# Changing a nanobody against a SpoU-type methyltransferase

The target is a tRNA/rRNA methyltransferase SpoU type domain-containing protein from Armatimonadota.

Target sequence: MDAALEESWREGGKDAHDPGLREQYRDIPKAPIRLIVMPLGKAINQGGMTRVADAFRLERVDFQKEQDGAIDFAGQRGTKGWQPWRWVPVEQALKEAKAEGYTLAALTLSERSVDIETAPWKFPLALVIGEEQNGIPEALEAQCDLSVAIPLYGLVTSLNVVTATALAVHSAVRAYRQECPEFEPVRTMSRGLMGLDPLEFRADE

Starting nanobody, numbered sequentially along the chain: QVQLVESGGGLVQAGGSLRLSCAASGFTFRFHIMYWYRQAPGKEREWVAAIYYGGSYAEYADSVKGRFTISRDNAKNTVYLQMNSLKPEDTAVYYCYVNAKKKYWGQGTQVTVSA

Computed backbone of the complex, before any changes:
Amino acid sequence: MDAALEESWREGGKDAHDPGLREQYRDIPKAPIRLIVMPLGKAINQGGMTRVADAFRLERVDFQKEQDGAIDFAGQRGTKGWQPWRWVPVEQALKEAKAEGYTLAALTLSERSVDIETAPWKFPLALVIGEEQNGIPEALEAQCDLSVAIPLYGLVTSLNVVTATALAVHSAVRAYRQECPEFEPVRTMSRGLMGLDPLEFRADE
Amino acid sequence: QVQLVESGGGLVQAGGSLRLSCAASGFTFRFHIMYWYRQAPGKEREWVAAIYYGGSYAEYADSVKGRFTISRDNAKNTVYLQMNSLKPEDTAVYYCYVNAKKKYWGQGTQVTVSA
Repeated sequence: MDAALEESWREGGKDAHDPGLREQYRDIPKAPIRLIVMPLGKAINQGGMTRVADAFRLERVDFQKEQDGAIDFAGQRGTKGWQPWRWVPVEQALKEAKAEGYTLAALTLSERSVDIETAPWKFPLALVIGEEQNGIPEALEAQCDLSVAIPLYGLVTSLNVVTATALAVHSAVRAYRQECPEFEPVRTMSRGLMGLDPLEFRADE
Repeated sequence: QVQLVESGGGLVQAGGSLRLSCAASGFTFRFHIMYWYRQAPGKEREWVAAIYYGGSYAEYADSVKGRFTISRDNAKNTVYLQMNSLKPEDTAVYYCYVNAKKKYWGQGTQVTVSA
């Protein structure tokens, strides 16, 4: 594993549109939710995870590399440059989250799964995301405090992994906002991140 | 209204210890990262330490690592900074900080370390 590359991406990368944006984004309050992502096979799914994390202002994304090296990011819309993320083995990410007092939730369908709409979300939260074809191994799910699933009403048996993640994250953030009402969405269509648009906010407030 | 009130500063000999406290109110304390910053005379304000939600994870500036310990008590809405092995270069006003929709600073507490 290339530690120098990992450190660069964890600190927001070097290809952000605005270097000051990365510093300001680091300080903005986040939902205390981590994504712990098993190795993904497609760049669009990799980039989708940082995009979802940014859209819901999540703490960070922990990605495990495939053995053959890092997959690139597609469709991320610049988010890999400012959304906190790092390369880390899933087992290590779970151990760290547990030591830090995080509730571990697996996004998977199993005998243990509860519907995301009624899931007993607890915070801080680490949400474990499976790989596209094989999902989450039973041994890994067993290390989690709960399993959550998205009820499907049609003929398909699964959703794209980024789509499923977004639905689960939406449910968790909705629950988080009940406990922390000051966590509010950005409401302007023309704004920068969290009102970083100079026309609407002063940096020294 | 968010309020941050620091206490525990004072004058101490080099090699000594102090414990700073910051009482917080007006926001959901347990869901916010809490920070200590400091500002020495004639210098820019600098980050010292951060403590995450449950208190089991903390980060430190290199200049204080191993000597300072940040902690929090979510039941009392209070963050602490235990400062050991103090050096004259630790002399500064120490500020408690949180970003809770807006950036809030305490009034600061003076720490003076004599040679």

All structures and outcomes here are computed predictions, unverified by experiment.

## 1. Y97K + K103P

If we introduce Y97K + K103P, does binding go down?

Prediction: Yes, it drops. These changes move a positive charge within CDR3 and add a rigid proline. Neither the mutant nor the starting design, our first baseline, docks reliably, so contacts cannot explain the drop.

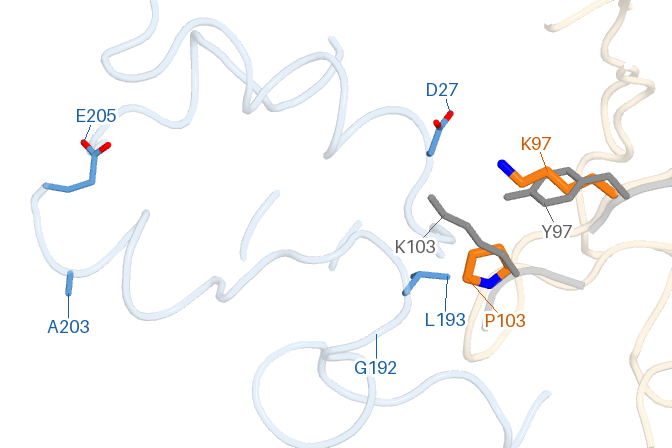
Y97K + K103P near target Asp27 and Glu205, with old side chains gray, new ones orange and target residues blue. Dashes in these pictures mark polar contacts in a single prediction; the text goes by what most predictions agree on, which may be fewer bonds.

## 2. F31W + Y53V

Is F31W + Y53V favourable for binding?

Prediction: No, unfavourable. CDR1 gets a larger aromatic ring while CDR2 loses one. The pose remains uncertain, and the effects cannot be separated.

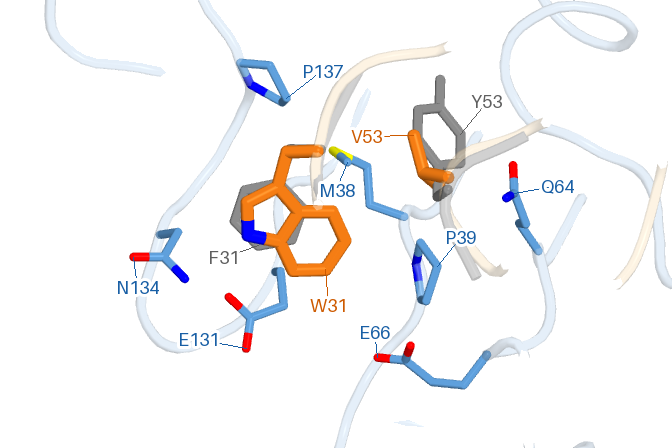
F31W + Y53V near target Met38 and Glu131, with the old binder laid onto the new pose.

## 3. F27N

Is F27N a gain, a loss or neutral for binding?

Prediction: A loss. A small amide replaces a hydrophobic ring in CDR1, with no dependable pose to show why that hurts.

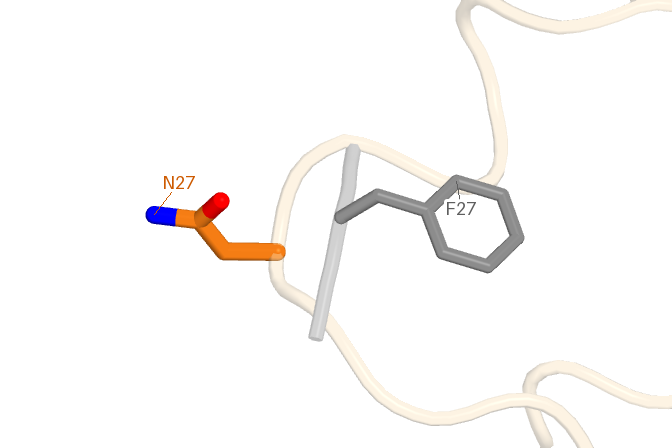
F27N, with the old binder laid onto the new pose and no target residue close enough to draw.

## 4. Y57N + K103N

Does Y57N + K103N bind better or worse than the baseline?

Prediction: Worse. Asparagines replace a CDR2 ring and a CDR3 charge, and the nanobody still finds no clear position.

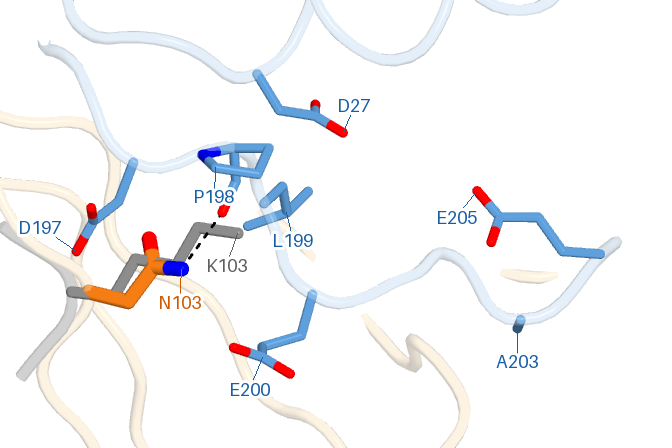
K103N near target Asp27, Asp197 and Glu200.

## 5. S56T + Y97S

Would S56T + Y97S weaken or strengthen binding?

Prediction: Weaken it. CDR2 gains a branched side chain and CDR3 loses a ring. Docking is too uncertain to blame either.

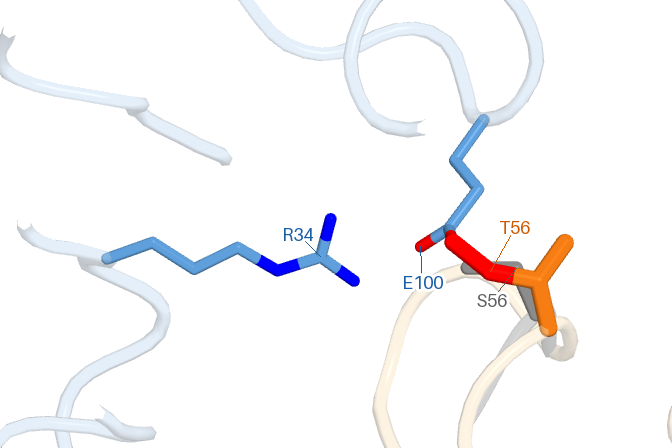
S56T near target Arg34 and Glu100, with the old binder laid onto the new pose.

## 6. K102L

Does binding fall with K102L?

Prediction: Yes, it falls. Trading this CDR3 charge for a hydrophobic side chain leaves the pose unresolved.

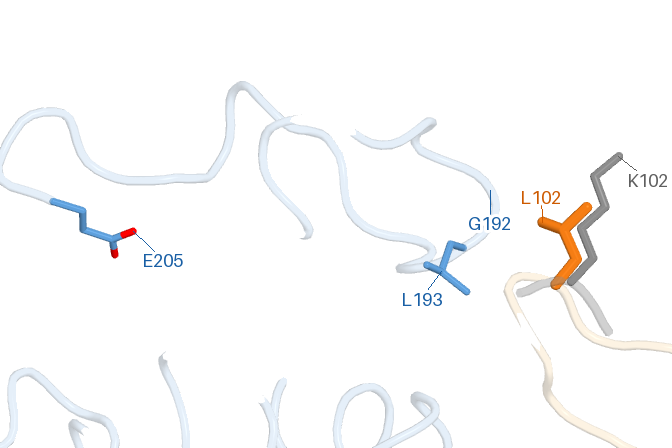
K102L near target Leu193 and Glu205.

## 7. N99H + A100I

Does N99H + A100I favour binding?

Prediction: No, it is unfavourable. Both changes add bulk to CDR3, but there are no trustworthy contacts to interpret.

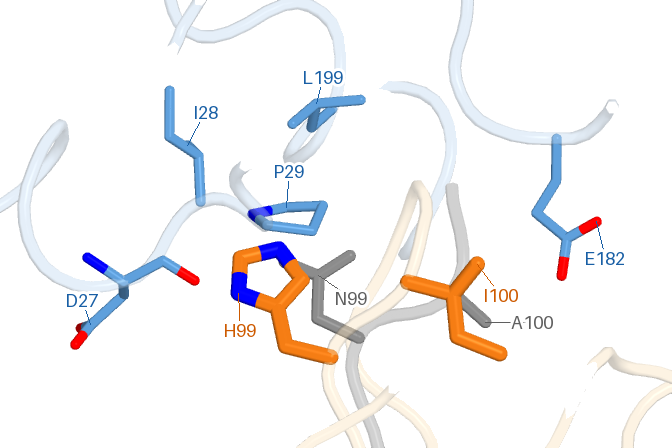
N99H + A100I near target Asp27, Ile28 and Pro29.

## 8. S56R

How should we label S56R: gain, loss or neutral?

Prediction: Loss. A long, positive side chain in CDR2 does not settle the docking. The starting design remains the baseline.

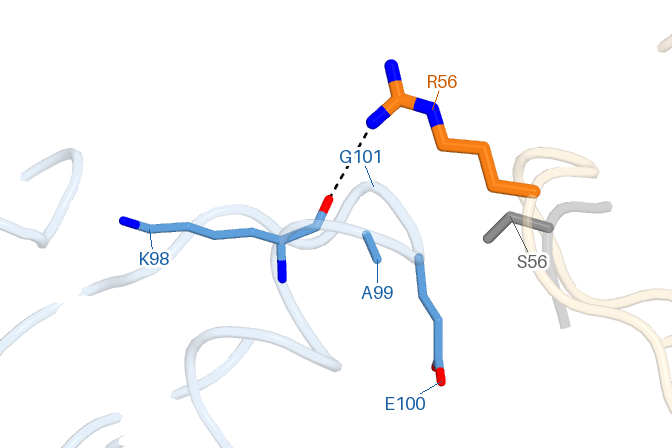
S56R near target Lys98 and Glu100.

## 9. S56G + A58T

Against the baseline, is S56G + A58T a better or worse binder?

Prediction: Better. A credible pose appears, although in CDR2 Gly56 only grazes target Glu100 and Thr58 makes no lasting contact. Glycine's flexibility or threonine's preference for extended backbone may help shape the loop, but neither is tested alone. This mutant becomes the baseline.

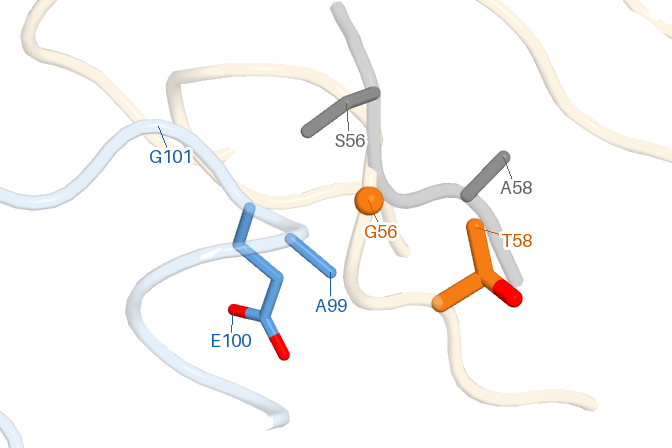
S56G + A58T near target Ala99, Glu100 and Gly101.

## 10. F27K + N99F

Would F27K + N99F make binding worse or better?

Prediction: Much worse. In the baseline, CDR1's Phe27 brushes target Glu182 and CDR3's Asn99 rests against target Pro29. The mutant loses its reliable pose. A ring may crowd Pro29, or Phe27 may be needed to support its own loop.

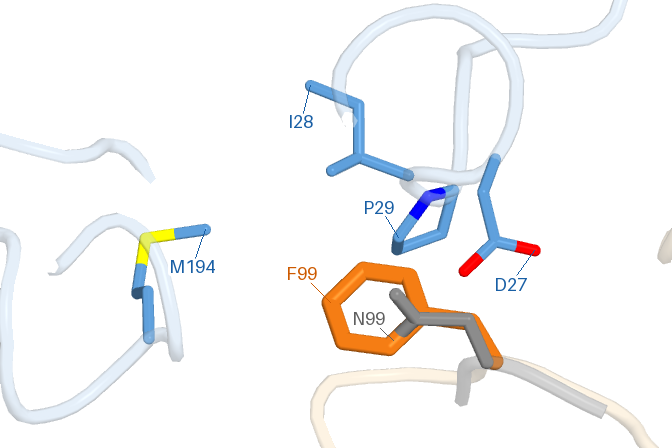
N99F near target Asp27 and Pro29, with the mutant laid onto the earlier pose.

## 11. Y57R

If we introduce Y57R, does binding go down?

Prediction: No, it rises sharply. In CDR2, Tyr57 lies against target Glu100. Arg57 keeps that contact and reaches further, packing against target Asp2 and forming salt bridges with Asp2 and Glu59. Pairing with these acids apparently outweighs any repulsion from nearby target Arg34 and Arg60. Y57R joins the baseline.

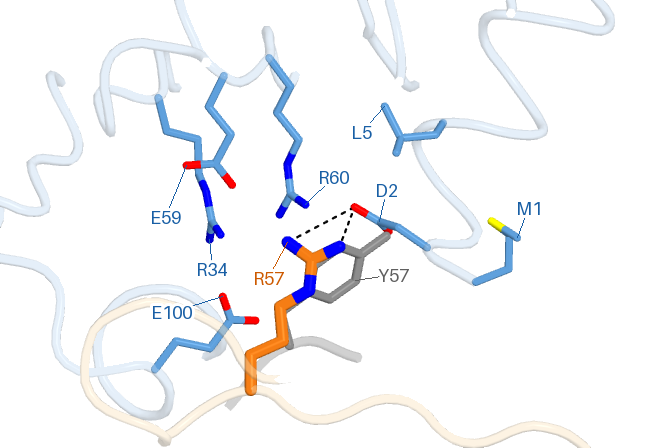
Y57R among target Asp2, Arg34, Glu59, Arg60 and Glu100.

## 12. F27V + Y53S

Is F27V + Y53S favourable for binding?

Prediction: No, strongly unfavourable. Phe27 has little target contact, but CDR2's Tyr53 nestles against target Pro32, Tyr102 and Pro124, a surface well suited to an aromatic ring. The mutant no longer docks convincingly. Serine is probably too small to cover that patch, though F27V may contribute.

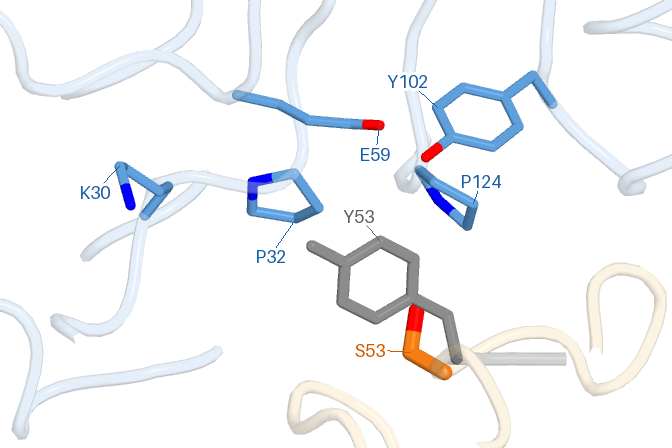
Y53S near target Pro32, Tyr102 and Pro124, with the mutant laid onto the earlier pose.

## 13. F31R + G56S

Is F31R + G56S a gain, a loss or neutral?

Prediction: A large loss. CDR1's Phe31 sits against target Phe123, Tyr176 and Glu179, while Gly56 skims target Ala99 and Glu100. With both replaced, the pose becomes unreliable. Arginine's charge may suit the aromatic patch poorly, and restoring Ser56 could also undo a helpful loop shape.

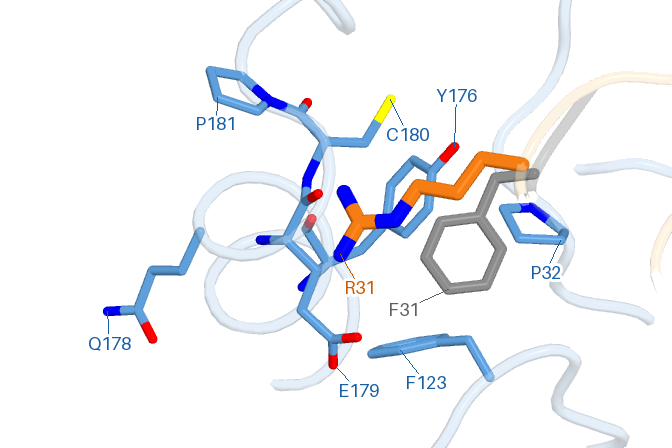
F31R near target Phe123, Tyr176 and Glu179, with the mutant laid onto the earlier pose.

## 14. F31L + R57K

Does F31L + R57K bind better or worse than the baseline?

Prediction: Worse. Leu31 keeps the same partners as Phe31. Lys57 still meets target Glu100, but loses the salt bridges to Asp2 and Glu59 while staying near positive Arg34 and Arg60. That is the likely cost.

Elsewhere, binder Thr28 and Arg30 gain hydrogen bonds to the backbone of target Glu179 and Phe123, respectively, and binder Lys101 meets target Glu184. These additions do not appear to compensate.

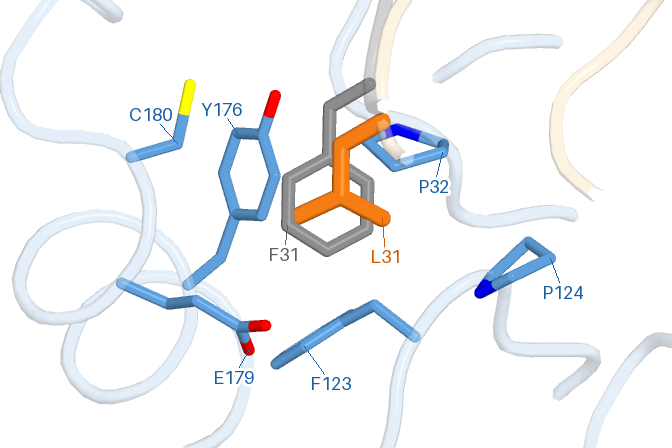
F31L near target Phe123, Tyr176 and Glu179.

## 15. F31L + R57H

Would F31L + R57H weaken or strengthen binding?

Prediction: Strengthen it. The pose shifts. His57 gives up arginine's salt bridges, instead hydrogen bonding to target Glu59 and Arg60 and leaning against Arg60. Leu31 keeps target Phe123 and Tyr176, trading Glu179 for Pro32 and Pro124, a more hydrophobic setting.

Binder Arg30 and Tyr35 gain hydrogen bonds to the backbone of target Phe123 and Arg26, respectively, and binder Ile33 settles against target Lys30. Binder Thr28 loses its contacts with target Cys180 and Glu182.

This mutant differs from the previous one only at position 57, so histidine is favoured over lysine there, perhaps because a mostly neutral ring can both donate and accept hydrogen bonds amid mixed charges. Leucine's own contribution is unresolved. Both changes enter the baseline.

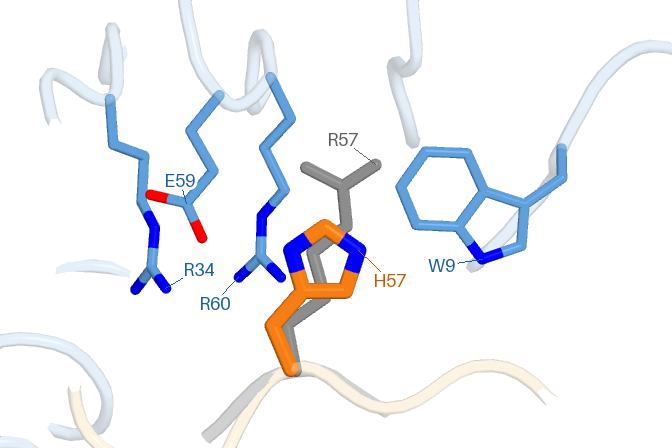
R57H near target Arg34, Glu59 and Arg60, with the old binder laid onto the new pose.

## 16. E59D

Does binding fall with E59D in the nanobody?

Prediction: No, it holds about steady. CDR2's Glu59 only brushes target Trp9 and Arg26, and the shorter Asp59 retains just the Trp9 contact. Binder His57 adds packing against the target's own Glu59. Shortening a peripheral acid seems to matter little, and the baseline stays.

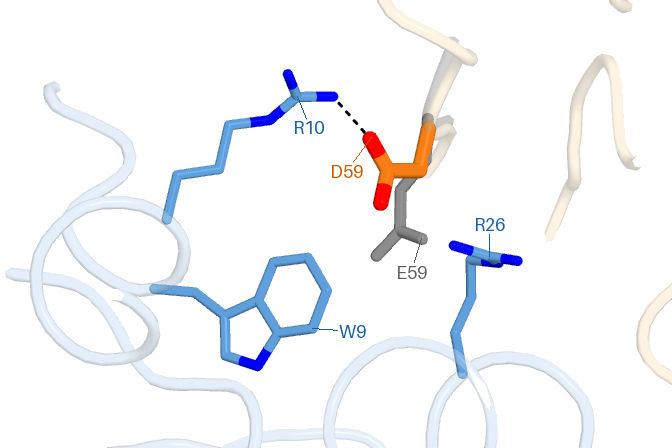
E59D near target Trp9, Arg10 and Arg26.

## 17. I33Q + H57Y

Does I33Q + H57Y favour binding?

Prediction: No, it is strongly unfavourable. The changes remove CDR1's Ile33, which rests on target Lys30, and His57, which bonds to target Glu59 and Arg60. No dependable pose remains. Glutamine may pack poorly along lysine's carbon chain, and tyrosine may not fit histidine's bonding geometry. An earlier baseline docks with Tyr57, however, so tyrosine alone need not explain the result.

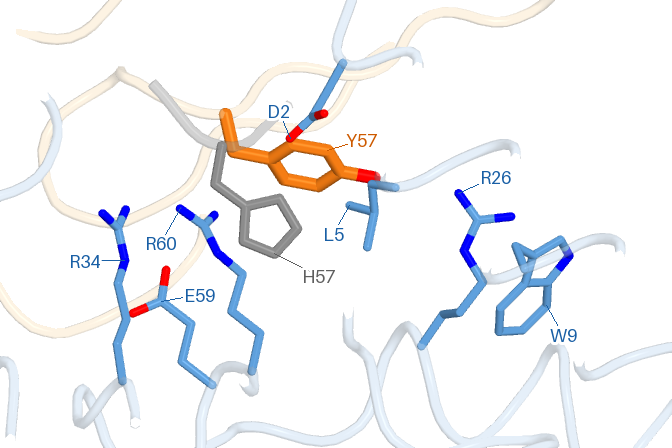
H57Y near target Arg34, Glu59 and Arg60.

## What this target wants

The best design is mutant 15, carrying F31L + S56G + Y57H + A58T relative to the start. It is predicted to bind far better than the starting nanobody, with moderate confidence in the interface.

Final sequence: QVQLVESGGGLVQAGGSLRLSCAASGFTFRLHIMYWYRQAPGKEREWVAAIYYGGGHTEYADSVKGRFTISRDNAKNTVYLQMNSLKPEDTAVYYCYVNAKKKYWGQGTQVTVSA

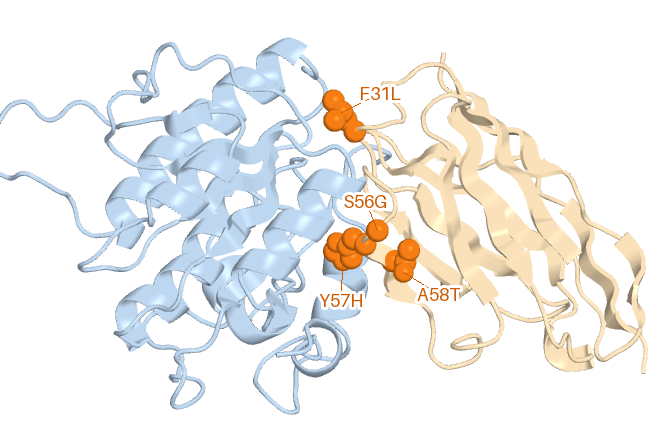
The final complex, with the target pale blue, the binder pale orange and side chains that differ from the start as orange spheres.

The predictions favour hydrophobic cover for the patch formed by target Pro32, Tyr102, Phe123, Pro124 and Tyr176: leucine or phenylalanine at binder position 31 and tyrosine at 53. Tyr53 also hydrogen bonds to the backbone of target Lys30, whose contact with binder Ile33 extends the packing.

At binder position 57, they favour a side chain that can engage target Glu59 amid neighbouring arginines. Arginine does well, and histidine paired with Leu31 does best. Gly56 and Thr58 are favoured together, despite little direct contact.

Other modelled contacts suggest side chains to keep, though none is tested alone. Binder Arg30 and Lys101 supply positive charge to target Glu179 and Glu184. Tyr35 and framework Trp47 lay rings against target Arg26, Tyr52 meets target Glu59, and Asn99 offers a small amide to the backbone of target Asp27.

The predictions discourage lysine at binder position 57 and, more tentatively because these changes come in pairs, charge at 31, a small side chain at 53, a polar one at 33 and bulk at 99. Every mutant replacing binder Phe27 also fares worse, even though that residue hardly reaches the target.